# Substitutions at the interface of a nanobody and a PAS domain-containing protein

The starting design is a 124-residue nanobody (VHH) that sets all three CDR loops against a PAS domain-containing protein from Oscillospiraceae. All structures and binding outcomes described here come from computation, and none from measurement.

Target sequence: MGDVTMLNQYFKSVIDQDTAPVVICNVNCTILYMNPSAIRRYKADLTGKNLKDCHNQHSNHMIDQVVAWFQQSTAHNIVYTYHKEKDQRDVYMVALRDDCGSLIGFYEKHEYRKAETMKIYDIGGNENA

Starting binder sequence: QVKLEESGGGLVQAGGSLRLSCAASERTFTSYATAWFRQAPGAEREFVAVISWTGALTYYADSVKGRFTISRDNAKVTVYLQMNNLKREDTAVYFCAVMEAGFPYTDPEDALYWGQGTQVTVSS

Predicted starting complex, target first:
Amino acid sequence: MGDVTMLNQYFKSVIDQDTAPVVICNVNCTILYMNPSAIRRYKADLTGKNLKDCHNQHSNHMIDQVVAWFQQSTAHNIVYTYHKEKDQRDVYMVALRDDCGSLIGFYEKHEYRKAETMKIYDIGGNENA
Amino acid sequence: QVKLEESGGGLVQAGGSLRLSCAASERTFTSYATAWFRQAPGAEREFVAVISWTGALTYYADSVKGRFTISRDNAKVTVYLQMNNLKREDTAVYFCAVMEAGFPYTDPEDALYWGQGTQVTVSS
């Protein structure tokens, strides 16, 4: 039997350890949480601000359309929103729902497509051939 | 399509002030963030300051924070850069740009339109 508080710490830690930005918003586009990678990416902790202040008016119109699309069906859960060629980065909006399937918000998901450069198991191990 | 004209540059003594203006030919300018970049001879263009389309968010390079203030007047379709306590290292051509993508708008590759630039020269 797990403590609900303890499980929430695991979820938060998973998000905080992600090297990709995570930005969590409610349905009104208020930023509720930014992981450390998002704070570095956006150069500020924008929690409490509205996501629409971070984008131009055209992008904001599209954000409203995506939120409306998420509200139409519980099968509508992810939209590809942006590609940055310089970073090889894809950005998505992903629906967040309560246990009843009602939309409670969304998050901004980033995926980097560059090849991995970390050595496998790079923990200072000794290599004996 | 959108033409950007910088003005307000010139020669100023160290410690002095200048106010740069970036005026746009089209009202669609007010739907975008506007950034200032600068370029010294032989250097790459570097980010200076940005203001979001509503004016609600601003961001500054560390080298100018506290000395420069960006503002906008959407009725006049203009963005301003107030530069106080100018230093010799502020000498550069200053460019305004209409920015795409999202805040903090610091990458010059995200510029949709550039102005022609205005020279700022800070003498000792």

Residues are numbered sequentially along each chain, not by an antibody scheme. The binder gathers around target residues K52 to Q57, with CDR1 at N56 and Q57, CDR2 alongside D53, and CDR3 hydrogen-bonded to the backbone of C54. CDR3 also reaches target Y42, K43 and L46, and its D107 and D110 form salt bridges at a pair of target lysines, K84 and K86. Each design below is made from, and compared with, the best design so far, called the template.

## A101G and F103W

This design changes A to G at position 101 and F to W at position 103, both in CDR3. A101 grazes target H55 and Y82, while F103 rests against target L46 and C54 and shares a backbone hydrogen bond with C54. Put simply, the pair is predicted to make the binder stick more tightly, and this design becomes the template.

W103 keeps both interactions with C54, shifts its packing from L46 to target Y42, and hydrogen-bonds to the Y42 backbone. Binder Y105 gains a hydrogen bond to target N56. The indole NH offers a donor that phenylalanine lacks, and glycine may help the loop settle, but their contributions cannot be separated.

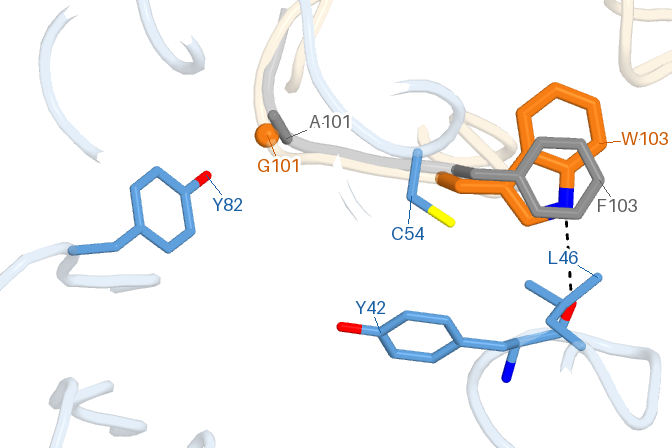
F103W and A101G are shown with old side chains in gray, new ones in orange, and target Y42, L46, C54 and Y82 in blue. Dashes in these pictures mark polar contacts in a single prediction; the description keeps to bonds found in a majority of the models.

## S31H, Y59S and Y105N

The substitutions are S to H at position 31 in CDR1, Y to S at position 59 in CDR2 and Y to N at position 105 in CDR3. S31 bonds to target Q57, Y59 lies against target K43, and Y105 bonds to target C54 and N56. With these changes, the binder is expected to bind far less tightly.

H31 preserves the Q57 contacts, but S59 and N105 make no lasting contact, and binder A33 and M99 lose their backbone hydrogen bonds to N56. Replacing two aromatic rings with short polar groups probably leaves the interface underfilled.

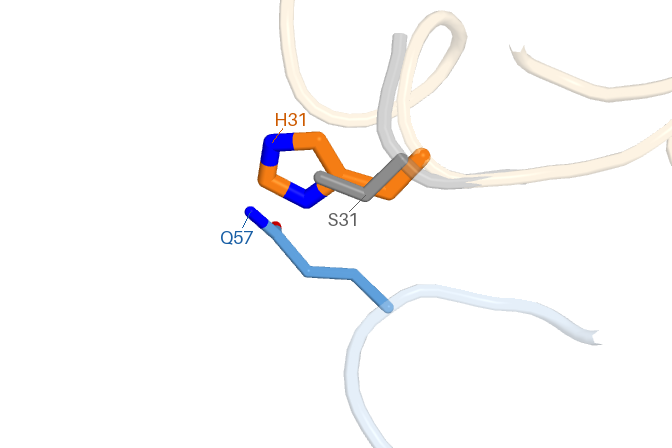
S31H is shown beside target Q57.

## S52H and G101Y

This design changes S to H at position 52 in CDR2 and G to Y at position 101. S52 lightly touches target D53, and G101 skims target R41 and Y82. Swapped into the template, the pair severely impairs predicted binding.

The binder can no longer be placed reliably, so its new contacts are unknown. One or both positions may lack room for a ring.

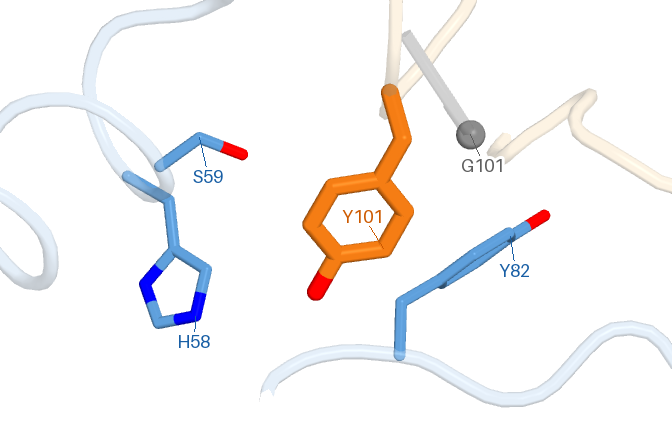
G101Y is shown with target H58, S59 and Y82.

## S52D, L57I and G102L

The substitutions are S to D at position 52, L to I at position 57 in CDR2 and G to L at position 102 in CDR3. S52 borders target D53, L57 covers target K49, D53 and C54, and G102 brushes target C54 and H55. Set against the template, this design shows inferior computed binding.

D52 puts a negative charge near D53, I57 touches only D53, and binder Y105 loses its bond to target N56. Repulsion and lost contacts plausibly outweigh the new packing of L102 against target H55 and Y82.

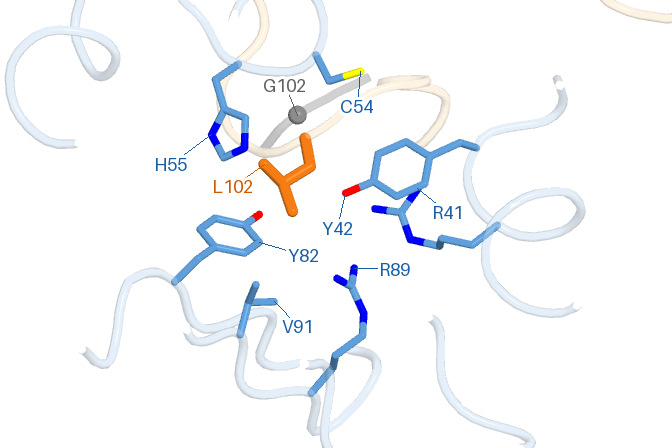
G102L is shown among target residues including C54, H55 and Y82.

## T106D

The sole substitution is T to D at position 106, a CDR3 site with no persistent target contact. With the template as the baseline, predicted affinity stays about level, and the change is not adopted.

D106 only grazes target K43, apparently too loosely for the opposite charges to add much.

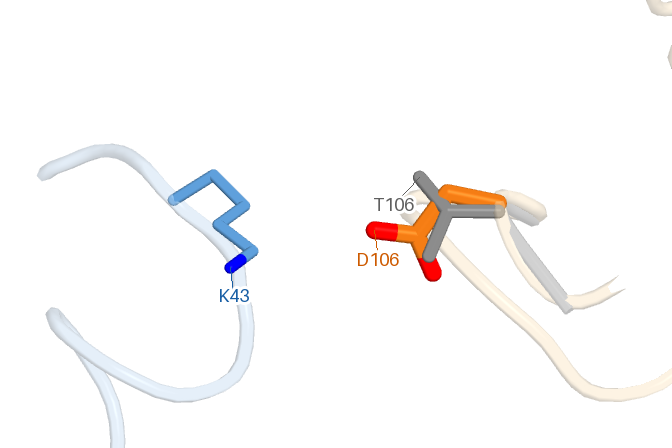
T106D is shown near target K43.

## A56P and P104L

This design changes A to P at position 56 in CDR2 and P to L at position 104 in CDR3. A56 sits against target D53, and P104 against target K43. In the prediction, the pair seems to hurt badly.

No dependable bound arrangement emerges, so contacts cannot explain the loss. Proline restricts the backbone, and adding one or removing one could reshape either loop.

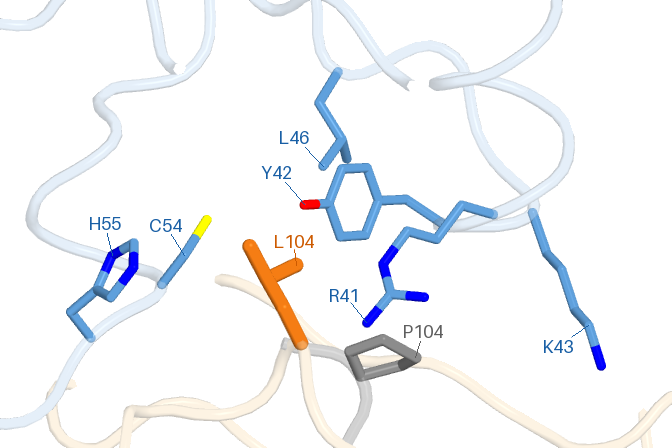
P104L is shown among target residues including Y42, K43 and L46.

## Y59K and G101A

The substitutions are Y to K at position 59 and G to A at position 101. Y59 leans on target K43, and G101 lies at the edge of target R41 and Y82. Put simply, the modelled binder sticks much less tightly.

K59 still touches K43, bringing two positive side chains together. A101 presses on Y82, and binder W103 loses its bond to the target Y42 backbone. Charge repulsion, a methyl group that nudges CDR3 aside, or both may be responsible.

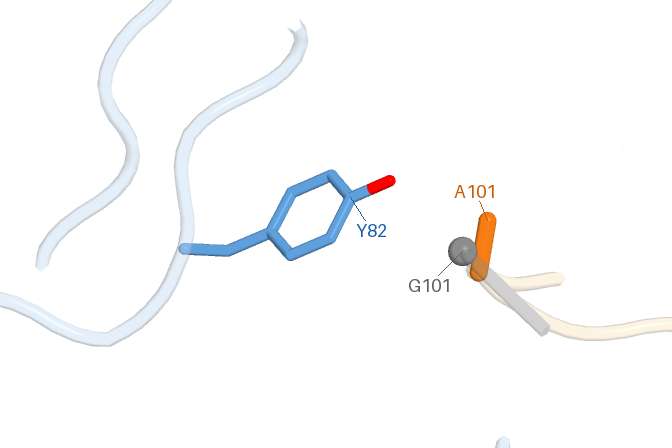
G101A is shown beside target Y82.

## E100D, Y105F and T106D

Within CDR3, this design changes E to D at position 100, Y to F at position 105 and T to D at position 106. E100 grazes target N56, Y105 hydrogen-bonds to N56 and the target C54 backbone, and T106 has no stable partner. With these substitutions, the binder is expected to bind more tightly, and all three enter the template.

F105 packs along target C54, H55 and N56, whereas D100 and D106 only brush target N56 and K43, respectively. Ring packing may suit this spot better than the tyrosine's hydrogen bonds. T106D was about neutral alone, but neither of the other substitutions is isolated.

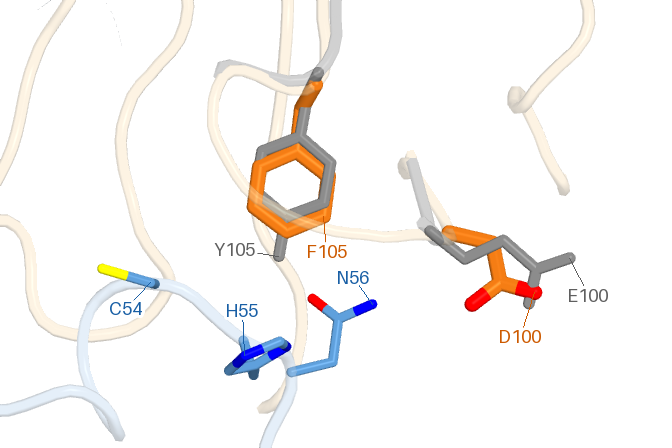
Y105F and E100D are shown with target C54, H55 and N56.

## T54S

The substitution is T to S at position 54 in CDR2, where threonine hydrogen-bonds to target D53. Swapped into the template, serine boosts predicted binding and is carried forward.

S54 keeps the D53 bond, while binder W53 loses one to the target H55 backbone. These contacts do not explain the gain, although dropping the methyl group might ease the fit.

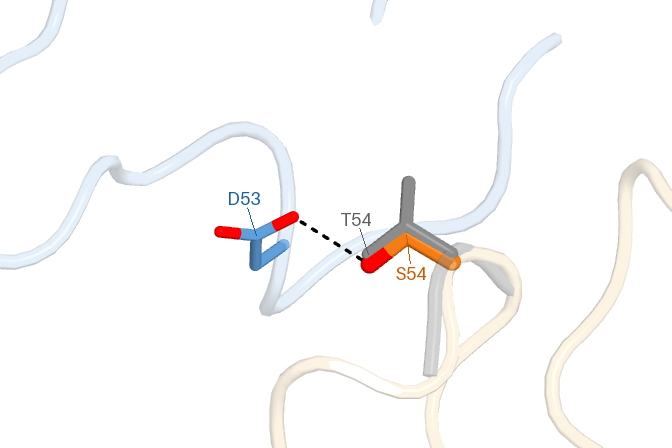
T54S is shown beside target D53.

## W103L and E109W

The CDR3 substitutions are W to L at position 103 and E to W at position 109. W103 packs against and bonds to target Y42 and C54, while E109 just reaches target K86. Set against the template, the design's computed binding is far inferior.

L103 retains the packing but neither hydrogen bond, and W109 remains peripheral. Binder Y59 gains a bond to Y42, and binder D106 a salt bridge to target K43, without making up the difference. Loss of the indole is the likelier cause.

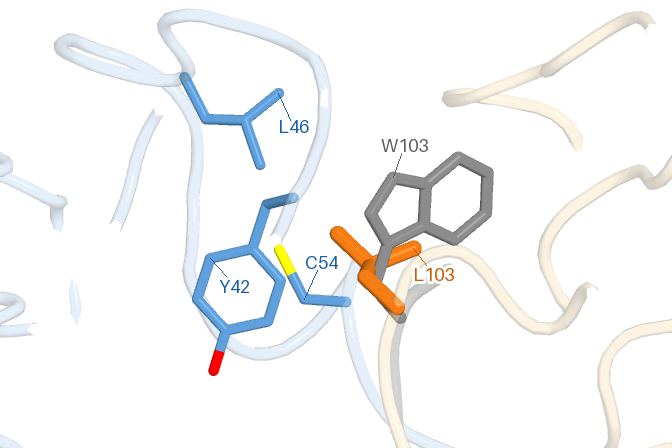
W103L is shown with target Y42, L46 and C54.

## Y32I and F105L

This design changes Y to I at position 32 in CDR1 and F to L at position 105. Both rings lie against target N56, and F105 also covers target C54 and H55. Relative to the template, the pair sharply lowers predicted affinity.

I32 scarcely reaches N56, and L105 disengages. Binder A33 and M99 lose their bonds to N56, and W103 its bond to target Y42, although other bonds form. Leucine appears unable to replace the flat ring at position 105.

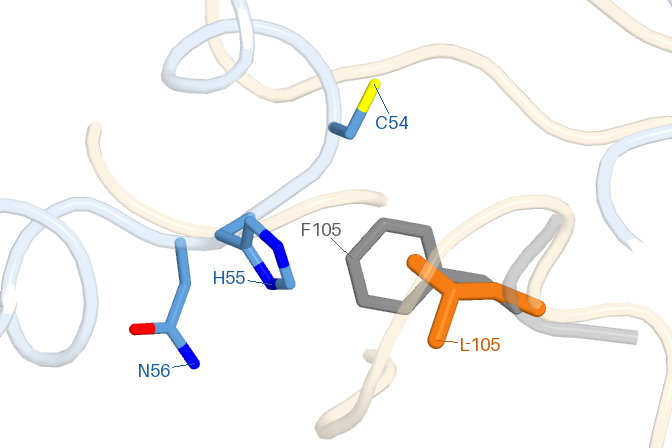
F105L is shown with target C54, H55 and N56.

## D100T, F105L and D107E

The substitutions are D to T at position 100, F to L at position 105 and D to E at position 107. D100 skims target N56, F105 spans target C54 to N56, and D107 pairs with target K84 and K86. The combination seems to hurt modelled binding.

T100 stays marginal, L105 again loses contact, and the bonds from binder A33 and M99 to N56 again disappear. E107 pairs only with K86. New salt bridges, from binder D106 to target K43 and binder E109 to K86, apparently cannot offset these losses.

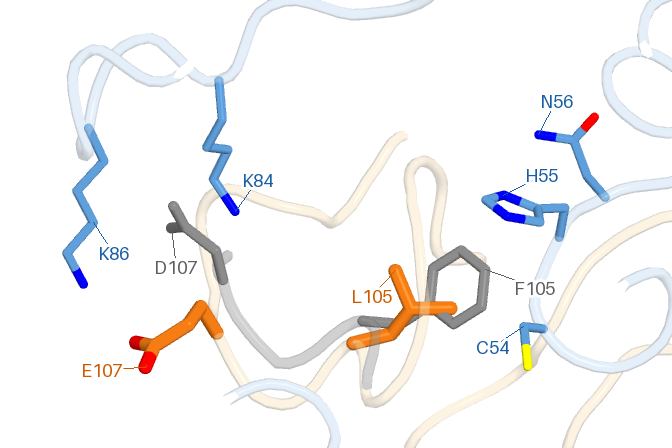
D107E and F105L are shown with target C54, H55, N56, K84 and K86.

## Y59L

This design changes Y to L at position 59, where the ring rests on target K43. Put simply, the binder is predicted to stick about as before, and the template stands.

L59 keeps that packing, while binder L57 reaches target K49 and binder D106 pairs with K43. A sizeable uncharged side chain may suffice here, consistent with the poorer predictions for designs containing serine or lysine.

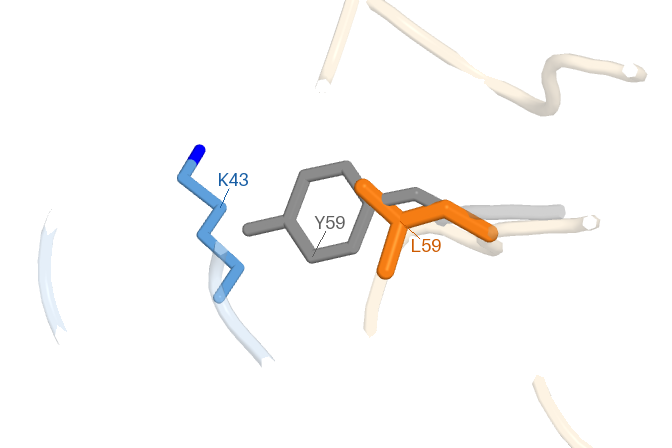
Y59L is shown beside target K43.

## Y32N

The substitution is Y to N at position 32, where tyrosine lies against target N56. With asparagine, the binder is expected to bind about as tightly, so the template is retained.

N32 also packs against N56, suggesting that this contact does not need a ring.

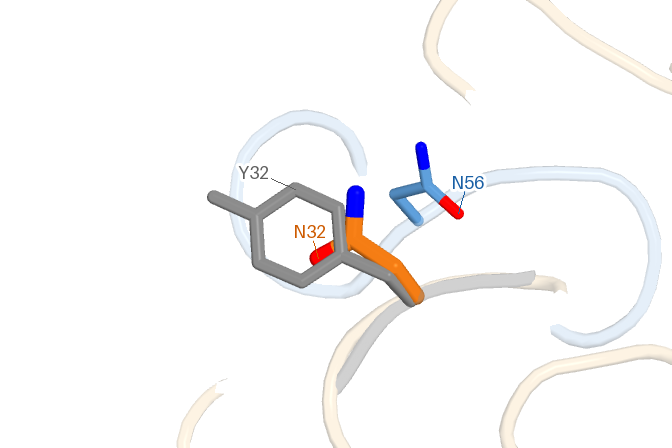
Y32N is shown beside target N56.

## S31R and Y32N

This design changes S to R at position 31 and Y to N at position 32. S31 touches target Q57 and shares a backbone hydrogen bond with it, and Y32 meets target N56. Swapped into the template, the pair leaves predicted binding essentially unaltered and is not kept.

These contacts all persist. Position 31 probably tolerates arginine because its hydrogen bond comes from the main chain.

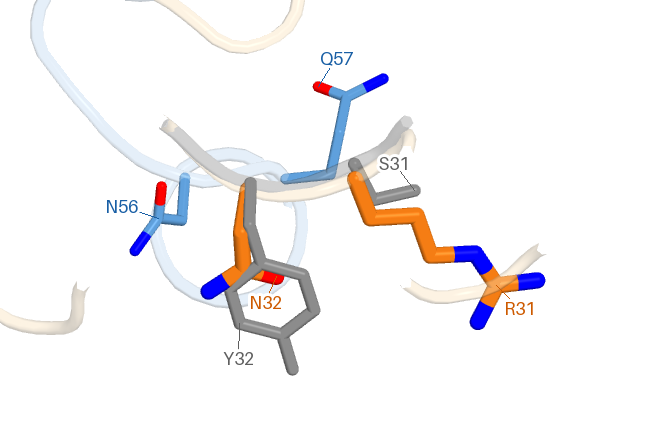
S31R and Y32N are shown with target N56 and Q57.

## Y32P

The substitution is Y to P at position 32, again replacing the ring beside target N56. Compared with the template, the design's computed binding is inferior.

P32 hardly meets N56, binder S31 loses its hold on target Q57, and binder L57 leaves target L46. Unlike asparagine, proline likely bends the CDR1 backbone out of position.

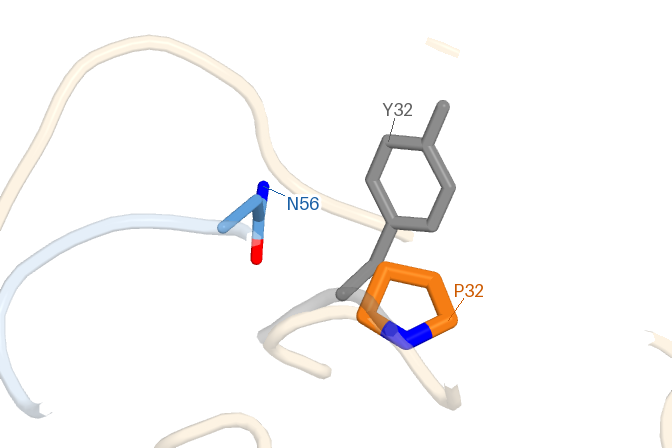
Y32P is shown beside target N56.

## L57F, M99F and G101D

The substitutions are L to F at position 57, M to F at position 99 in CDR3 and G to D at position 101. L57 rests on target L46 and D53, the M99 backbone bonds to target N56, and G101 brushes target H55, N56 and Y82. Against the template baseline, predicted affinity falls steeply.

F57 adds contacts with target K49 and C54, and D101 bonds to target H55 and S59. However, F99 disengages, binder A33 loses its bond to N56, W103 loses its backbone bond to C54, and F105 slips off C54. The added contacts seem to come at the expense of the central ones.

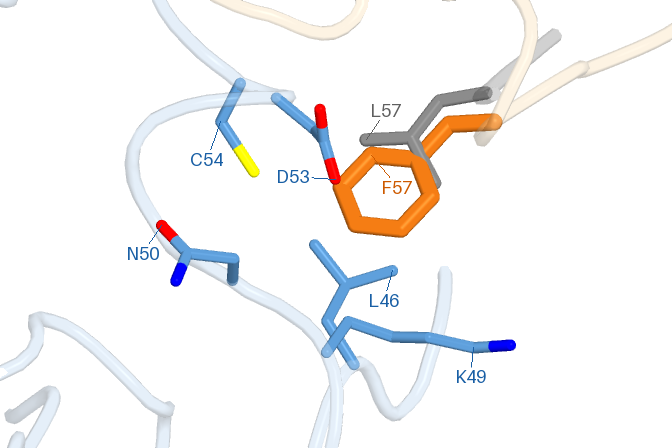
L57F is shown with target L46, K49, N50, D53 and C54.

## The design with T54S, E100D, A101G, F103W, Y105F and T106D

The best design overall carries these six substitutions. It is predicted to bind far better than the starting design, and its interface is modelled with confidence.

Final binder sequence: QVKLEESGGGLVQAGGSLRLSCAASERTFTSYATAWFRQAPGAEREFVAVISWSGALTYYADSVKGRFTISRDNAKVTVYLQMNNLKREDTAVYFCAVMDGGWPFDDPEDALYWGQGTQVTVSS

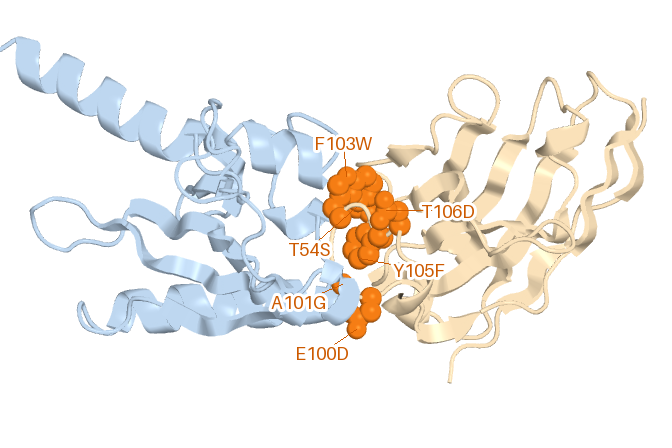
The whole final complex is shown with the target in pale blue, the binder in pale orange, and side chains that differ from the start as orange spheres.

The predictions favor a binder that grips target C54 to Q57 with backbone hydrogen bonds from positions 31, 33, 99 and 103, supported by two aromatic CDR3 residues. Tryptophan at 103 links target Y42 and C54, and phenylalanine at 105 lies along C54 to N56. Around this core, the favored design has glycine at 101, proline at 104, serine at 54 bonded to target D53, and aspartates at 107 and 110 facing the target lysines. Arginine at 31, asparagine at 32 and leucine at 59 are tolerated.

The predictions disfavor proline at 32. On less direct evidence from combined substitutions, they also argue against nonaromatic residues at 103 or 105, anything larger than glycine at 101, adding proline at 56 or removing it at 104, and placing like charges beside target D53 or K43. Extra contacts elsewhere are not expected to compensate for disturbing the central hydrogen bonds and ring packing.